Reshaping a minibinder for HU-beta

The starting design is a 70-residue minibinder, two helices joined by a loop, modelled against the DNA-binding protein HU-beta from Bacteroidales.

Target sequence: MTITTCLVKFQIHSKMNNKELITELARSLDLPKEKISALLDATAKAMAEELSKGNSVNMQGFGVFESRRKDERVSVNPRTKIRTLIPPKQVVVFKPSNSLKDKVKQSNLHE

Starting binder: MKKELKLILMIFIVTISKIIDYLEEAKKSGKSKLSKEELDNMIESLMEIMMNDMEMLAEVMEEEAEEENQ

Predicted complex (target, then binder):
Amino acid sequence: MTITTCLVKFQIHSKMNNKELITELARSLDLPKEKISALLDATAKAMAEELSKGNSVNMQGFGVFESRRKDERVSVNPRTKIRTLIPPKQVVVFKPSNSLKDKVKQSNLHE
Amino acid sequence: MKKELKLILMIFIVTISKIIDYLEEAKKSGKSKLSKEELDNMIESLMEIMMNDMEMLAEVMEEEAEEENQ
Repeated sequence: MTITTCLVKFQIHSKMNNKELITELARSLDLPKEKISALLDATAKAMAEELSKGNSVNMQGFGVFESRRKDERVSVNPRTKIRTLIPPKQVVVFKPSNSLKDKVKQSNLHE
Repeated sequence: MKKELKLILMIFIVTISKIIDYLEEAKKSGKSKLSKEELDNMIESLMEIMMNDMEMLAEVMEEEAEEENQ
């Protein structure tokens, strides 16, 4: 199984959920589905452009998406002593805001 | 409060999915300054973030169903 095959499966699954989510968002916000979809498309395009430049995107009240470069390093398994070379990567990290973390905690307390 | 969290997660999941779509298009077109491998790495990390959010949304929806059955 290749990475490409895994990515295609994830995108198919997400697109099925996206149709239902957009419909529920439109109902909850009392806006046409077309406006919700267009707003999210424009937002996603802007975020993708900034992340591709290596910039951070701050969504106030929600969190920060950071584009980070992880440098090449050597990892040693402490039990087996096997050395693994980890190549440099460009990744996106999400850091949730304190406000979002608080909302999750209140939900888990059933209150 | 649970309704607000649910809406936030739904917006987040859809937005990440669309970001992934745009990065895939940039990879195919070759117009990005990032290499194909670098774009794949970013897409993989975004998918991981999205999967975590989908798990959290499922938990919120499960809690909602339990409360309605009381």

The binder's first helix lies across a largely nonpolar target surface that includes Leu21, Leu25, Leu40, Ala44, Phe62 and Phe65. Its second helix runs along the target strand from Lys89 to Phe94. Nothing here is measured in a lab: every structure and outcome is a computed prediction. Each mutant carries two binder substitutions and is compared with the current lead, initially the starting design.

1. Would M47Y with E59Q bind the target better or worse than the starting design? Result: Better, by prediction. In the binder's second helix, Tyr47 gives up the methionine's contacts with target Leu7 and Phe10, while Gln59 sheds a negative charge and only grazes target Leu109. These contacts do not explain the gain. The mutant becomes the current lead.

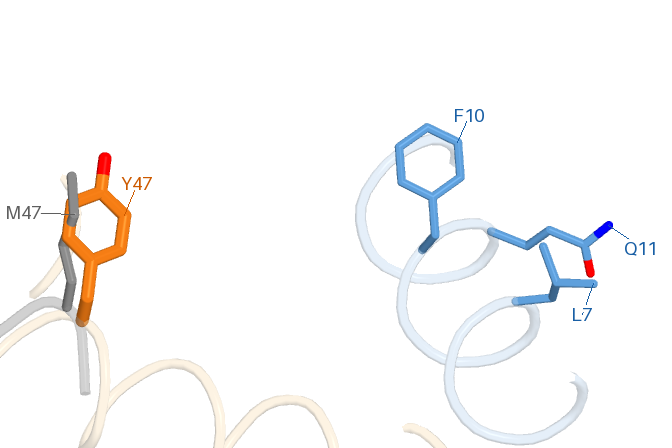
M47Y near target Leu7, Phe10 and Gln11, with the old side chain gray, the new one orange and target residues blue. Here and below, any dashes link polar atoms that lie close in one sampled model; the discussion ignores those that don't recur across predictions.

2. Is K18Q with L34I at least as good as the current lead? Result: No, it is predicted to fall short. Lys18, in the binder's first helix, forms a salt bridge with target Asp41; neutral glutamine offers only a hydrogen bond to that residue's backbone. In the binder's loop, Ile34 keeps target Ser52 but loses Gln90. The missing charge pair is a plausible cost, though either substitution could contribute.

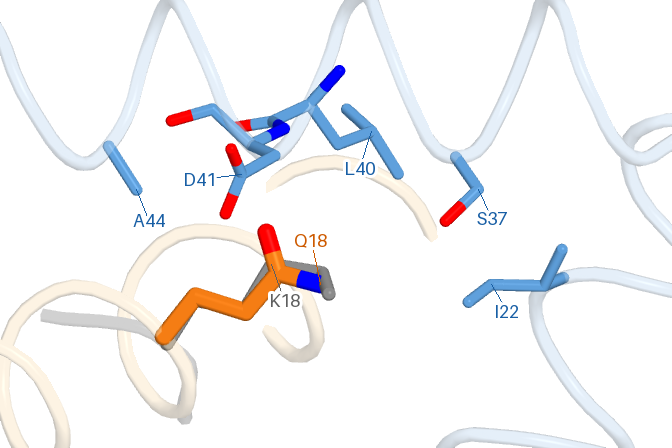
K18Q beside target Leu40 and Asp41.

3. Does F12Q with M51L give the target a stronger partner? Result: Yes, a stronger one in the model. Binder Phe12 sits among target Phe62, Phe65 and Phe94, and glutamine stays against the last two. Binder position 51 has no lasting contact before or after. Trading an aromatic ring for an amide here is no obvious gain, and the contacts leave the cause open. Both substitutions join the lead.

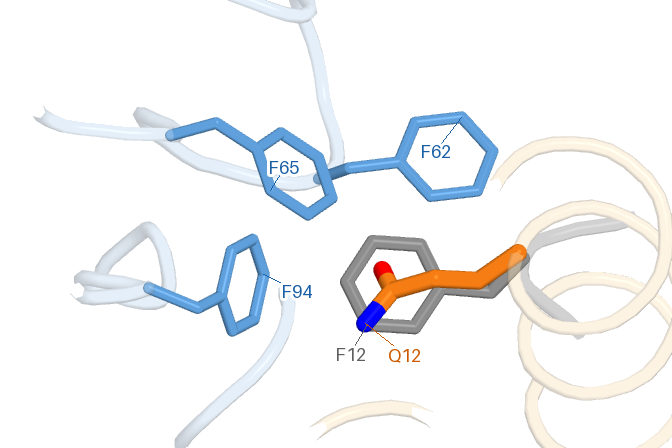
F12Q among target Phe62, Phe65 and Phe94.

4. Would I11M with E62Q bind better or worse than the current lead? Result: Worse, the prediction says. Binder Ile11 spans target Leu25 and Phe62, whereas the flexible methionine holds only Leu25. Binder Gln62 also loses the glutamate's salt bridge to target Lys9. Poorer packing, the lost charge pair or both may be responsible.

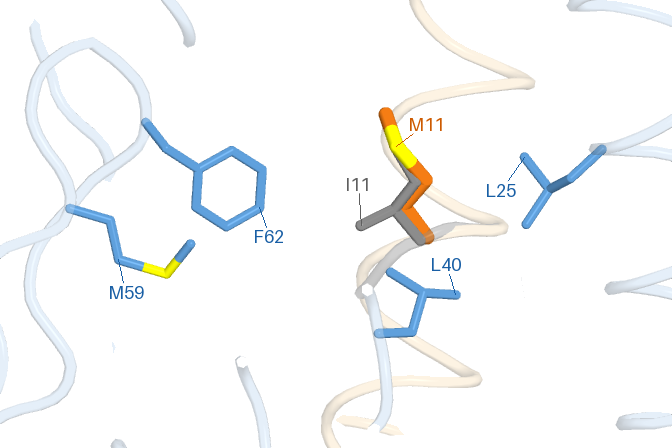
I11M near target Leu25 and Phe62.

5. Does L5V with V14T at least equal the current lead? Result: No, it is predicted to fall far short. Binder Val14 nestles among target Asn18, Leu21, Ile22 and Leu40; threonine, similar in shape but polar, loses Ile22 and Leu40. The shorter binder Val5 trades target Val104 and Leu109 for Ser107. The pose shifts, probably because the first helix loses nonpolar footing at two places.

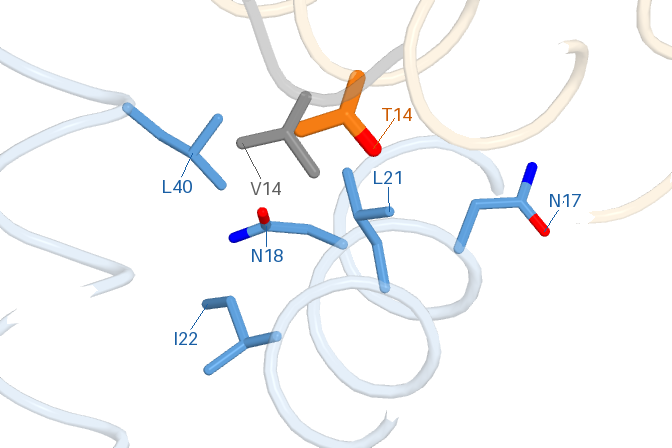
V14T near target Asn18, Leu21, Ile22 and Leu40.

6. Does V14E with S45G make a stronger partner? Result: No, a far weaker one by computation. Binder Glu14 keeps the valine's neighbors but puts a charge into a mostly oily pocket. Binder Ser45 lies against target Val91 and Val92 and hydrogen-bonds to the Val92 backbone; glycine loses that bond and nearly all contact. Both changes look costly, and glycine may also loosen the second helix.

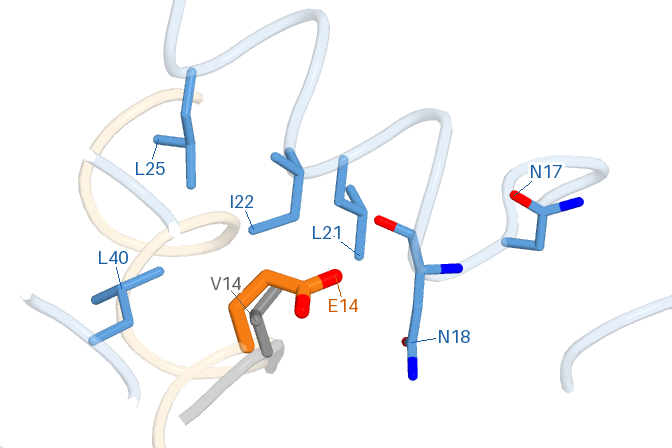
V14E beside target Asn18, Leu21, Ile22 and Leu40.

7. Would I19A with Y22K bind better or worse than the current lead? Result: Neither; the prediction is about the same. Shrinking binder Ile19 keeps target Ala44 but gives up Met47 and Ala48. One helical turn along, binder Lys22 loses the tyrosine's contact with target Ala48 and gains a salt bridge to Asp41. The charge pair may offset the lost packing. Neither substitution is kept.

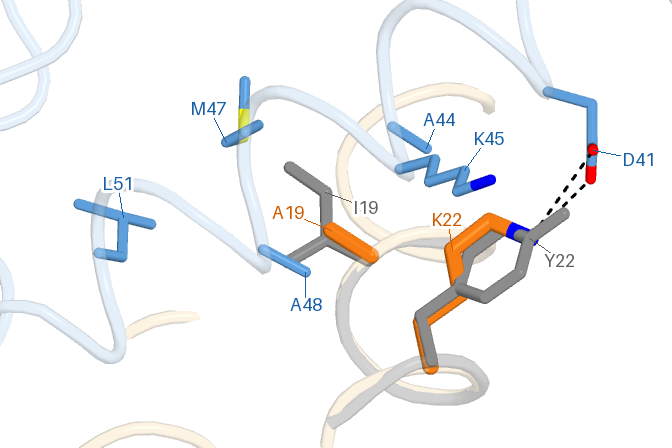
Y22K and I19A near target Asp41, Ala44, Lys45, Met47 and Ala48.

8. Does I8L with K18M keep up with the current lead? Result: No, its predicted binding is weaker. Binder Leu8 meets target Phe62, Leu100 and Lys103 just as isoleucine does. Binder Met18 preserves the lysine's packing against target Leu40, Asp41 and Ala44 but cannot form the salt bridge. This suggests that the charge matters beyond the length of the chain.

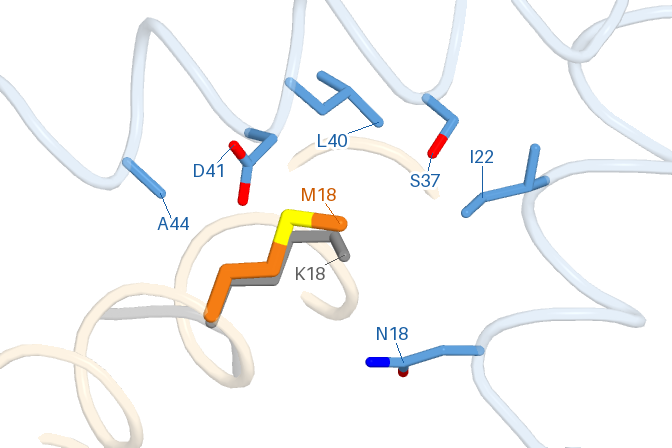
K18M beside target Leu40, Asp41 and Ala44.

9. Does K18H with M61L offer the target a stronger partner? Result: No, a weaker one is expected. Histidine, shorter and usually uncharged, leaves binder position 18 touching only target Ala44, with no bridge to Asp41. Binder Leu61 loses the methionine's contact with target Ile12. The outcome again fits a role for lysine, without isolating it.

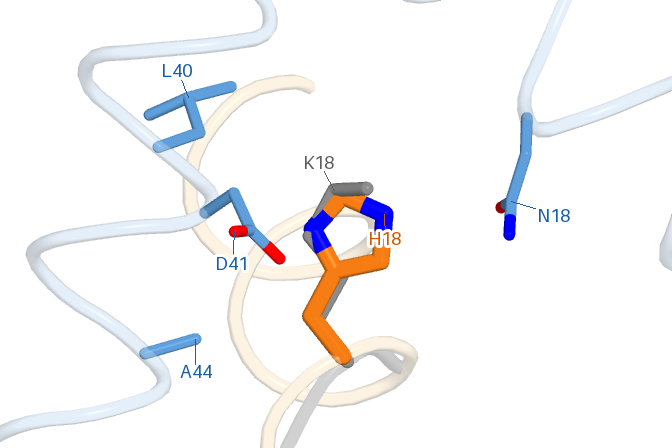
K18H near target Leu40, Asp41 and Ala44.

10. Would L23I with L57G bind better or worse than the current lead? Result: Far worse in the model. Binder Ile23 keeps target Ala48 but loses Ser52, and position 57 only brushes the target in either form. Yet the pose shifts, and binder Met10 and Ile11 both leave target Leu25. Glycine may destabilize the second helix, an indirect effect that these contacts cannot confirm.

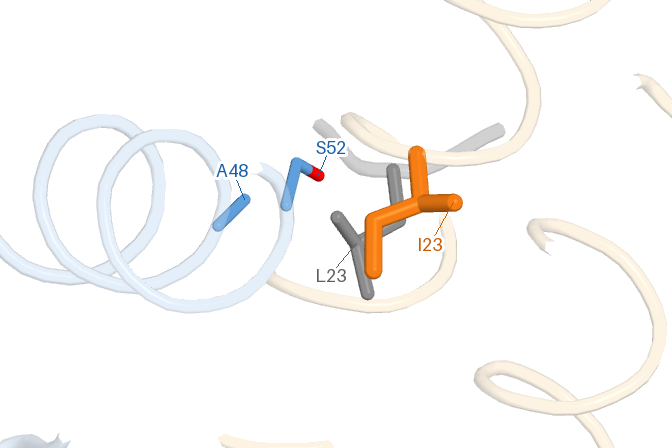
L23I beside target Ala48 and Ser52.

11. Is I11A with V14K at least a match for the current lead? Result: No, it is predicted to fall well below. The model finds no reliable placement for this mutant, so its contacts cannot be read. Alanine is probably too small to span target Leu25 and Phe62, and lysine brings a long, charged chain to the nonpolar site that binder Val14 fills.

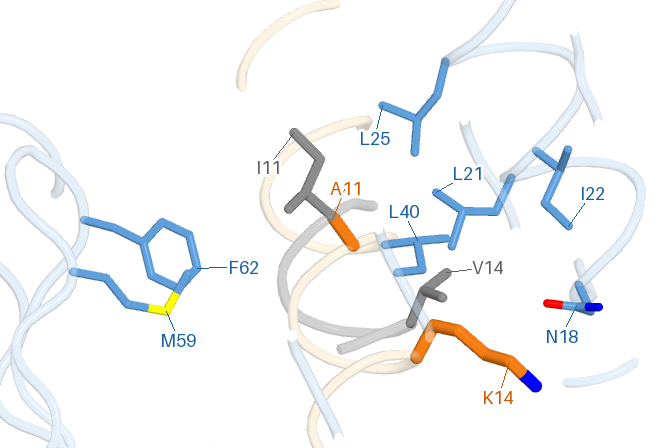
V14K and I11A, with target residues including Leu21, Ile22, Leu25, Leu40 and Phe62.

12. Does V14G with N69D give a stronger partner? Result: No, a weaker one is predicted. Without a side chain, binder position 14 keeps only a faint touch on target Leu21. Position 69, at the binder's tail, has no stable contact either way, so the emptied pocket is the likelier cause. The drop is smaller than with polar or charged residues at 14, though those come with other substitutions at the interface.

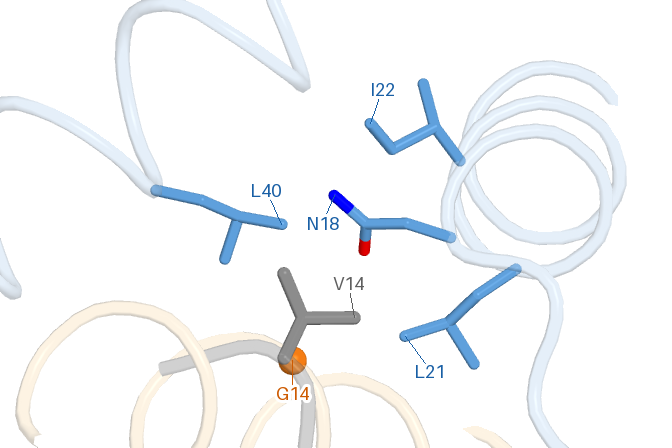
V14G near target Asn18, Leu21, Ile22 and Leu40.

13. Would I19V with L34M bind better or worse than the current lead? Result: Better, as computed. Binder Val19 is smaller than isoleucine yet still reaches target Ala44, Met47 and Ala48. In the loop, binder Met34 keeps target Ser52 and adds Gln90, while binder Thr15 now meets target Met47. A snugger fit is plausible, but the credit cannot be divided. Both substitutions pass into the lead.

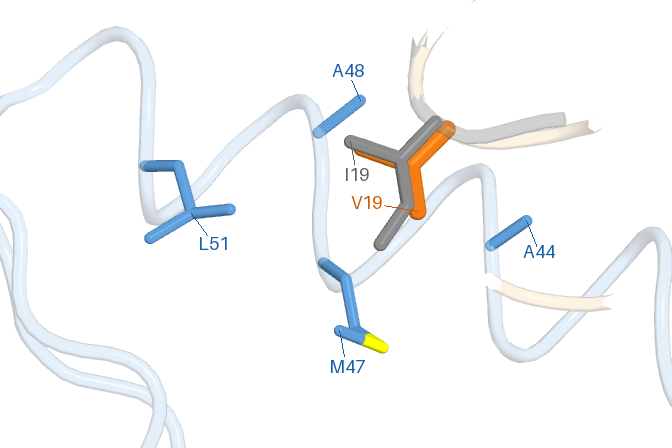
I19V beside target Ala44, Met47 and Ala48.

14. Does I16F with K18T hold the level of the current lead? Result: No, its predicted binding is far weaker. Binder Phe16 meets target Phe65, as isoleucine does, so the extra bulk finds no new partner. Binder Thr18 touches only target Ala44, losing Leu40 and the Asp41 salt bridge. Crowding by the ring may compound that loss.

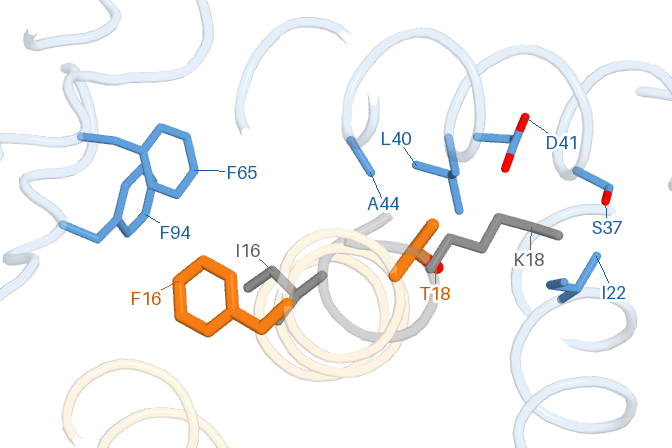
K18T and I16F, with target residues including Leu40, Asp41, Ala44 and Phe65.

15. Does I11L with M50I hand the target a stronger partner? Result: No, a much weaker one in the model. Binder Leu11 keeps target Leu25 but exchanges Phe62 for Leu40. Binder position 50 has no persistent target contact before or after. Leucine and isoleucine differ only in branching, so shape at position 11 may matter, although Ile50 could instead disturb the binder's own fold.

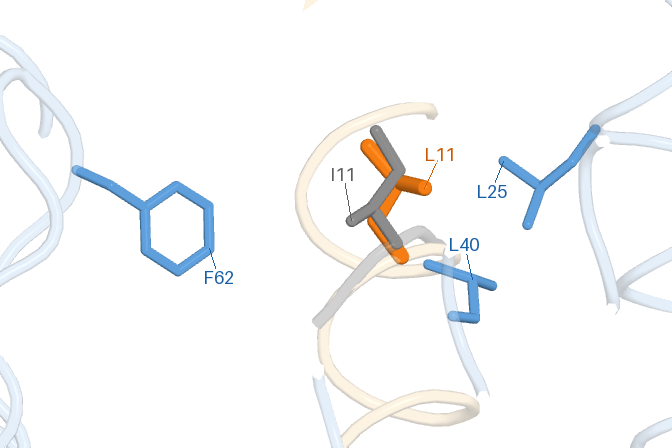
I11L among target Leu25, Leu40 and Phe62.

16. Would S32D with L51E bind better or worse than the current lead? Result: Neither; it is predicted to bind about as well. In the binder's loop, Asp32 turns a glancing contact with target Ser52 into a hydrogen bond. Binder Glu51, like the leucine, has no settled target partner. These peripheral sites seem to tolerate negative charge, and the lead is unchanged.

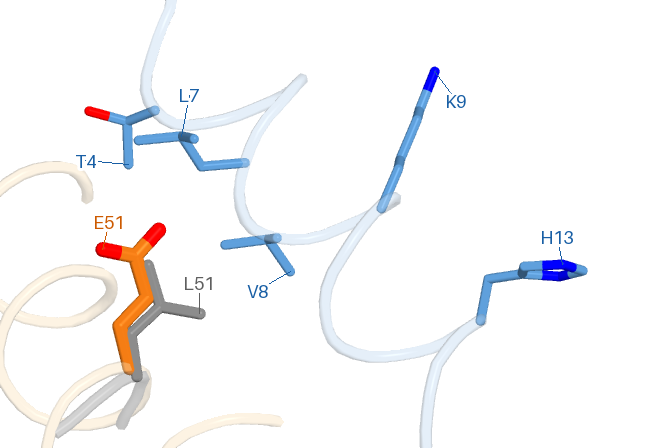
L51E, with target residues including Leu7, Lys9 and His13.

17. Is K2R with L46M at least as good as the current lead? Result: Yes, a predicted match. Binder Arg2 keeps the lysine's charge and its slight contact with target Ser107. Binder Met46 retains target Val92 and adds Phe65, but binder Glu4 loses its salt bridge to target Lys103. Gains and losses may cancel, and neither substitution is carried forward.

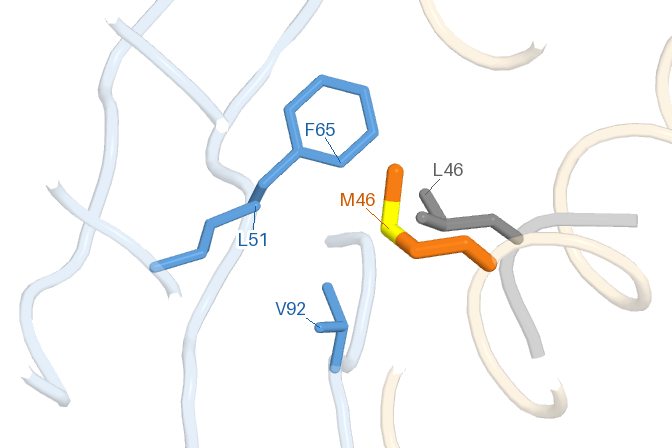
L46M near target Leu51, Phe65 and Val92.

The best design overall is mutant 13, which carries F12Q, I19V, L34M, M47Y, M51L and E59Q. It is predicted to bind far better than the starting design, with a confidently modelled interface.

Final binder: MKKELKLILMIQIVTISKVIDYLEEAKKSGKSKMSKEELDNMIESLYEIMLNDMEMLAQVMEEEAEEENQ

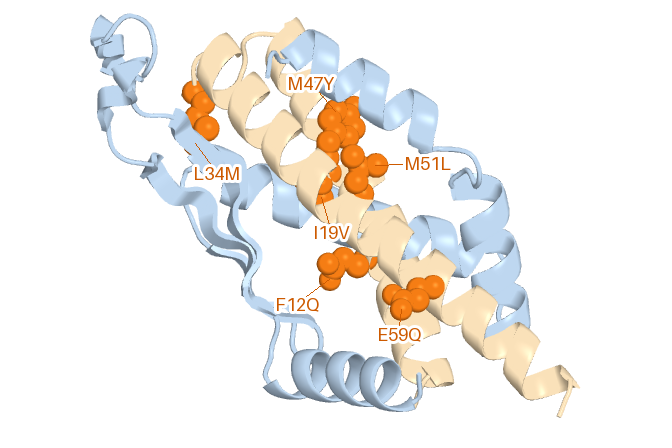
The final complex, with the target pale blue, the binder pale orange and side chains that differ from the start as orange spheres.

What does this target want? Paired substitutions make each lesson an inference, but the predictions favor three residues on the binder's first helix: Ile11 spanning target Leu25 and Phe62, compact nonpolar Val14 among target Leu21, Ile22 and Leu40, and positively charged Lys18 facing target Asp41. Every mutant that replaces one of them fares worse.

The favored design also sets a modest nonpolar side chain at binder position 19 against target Ala44, Met47 and Ala48, and reaches target Ser52 and Gln90 with Met34. Binder position 12 need not be aromatic. On the second helix, Met42, Ser45, Leu46 and Ile49 follow the target strand around Val92, with Met42 and Ser45 hydrogen-bonding to its backbone.

The predictions argue against a polar, charged or absent side chain at binder position 14, reshaping Ile11, removing the charge at 18, and introducing glycine into the helices. Binder positions 2, 32 and 51 appear more forgiving, as does methionine at 46.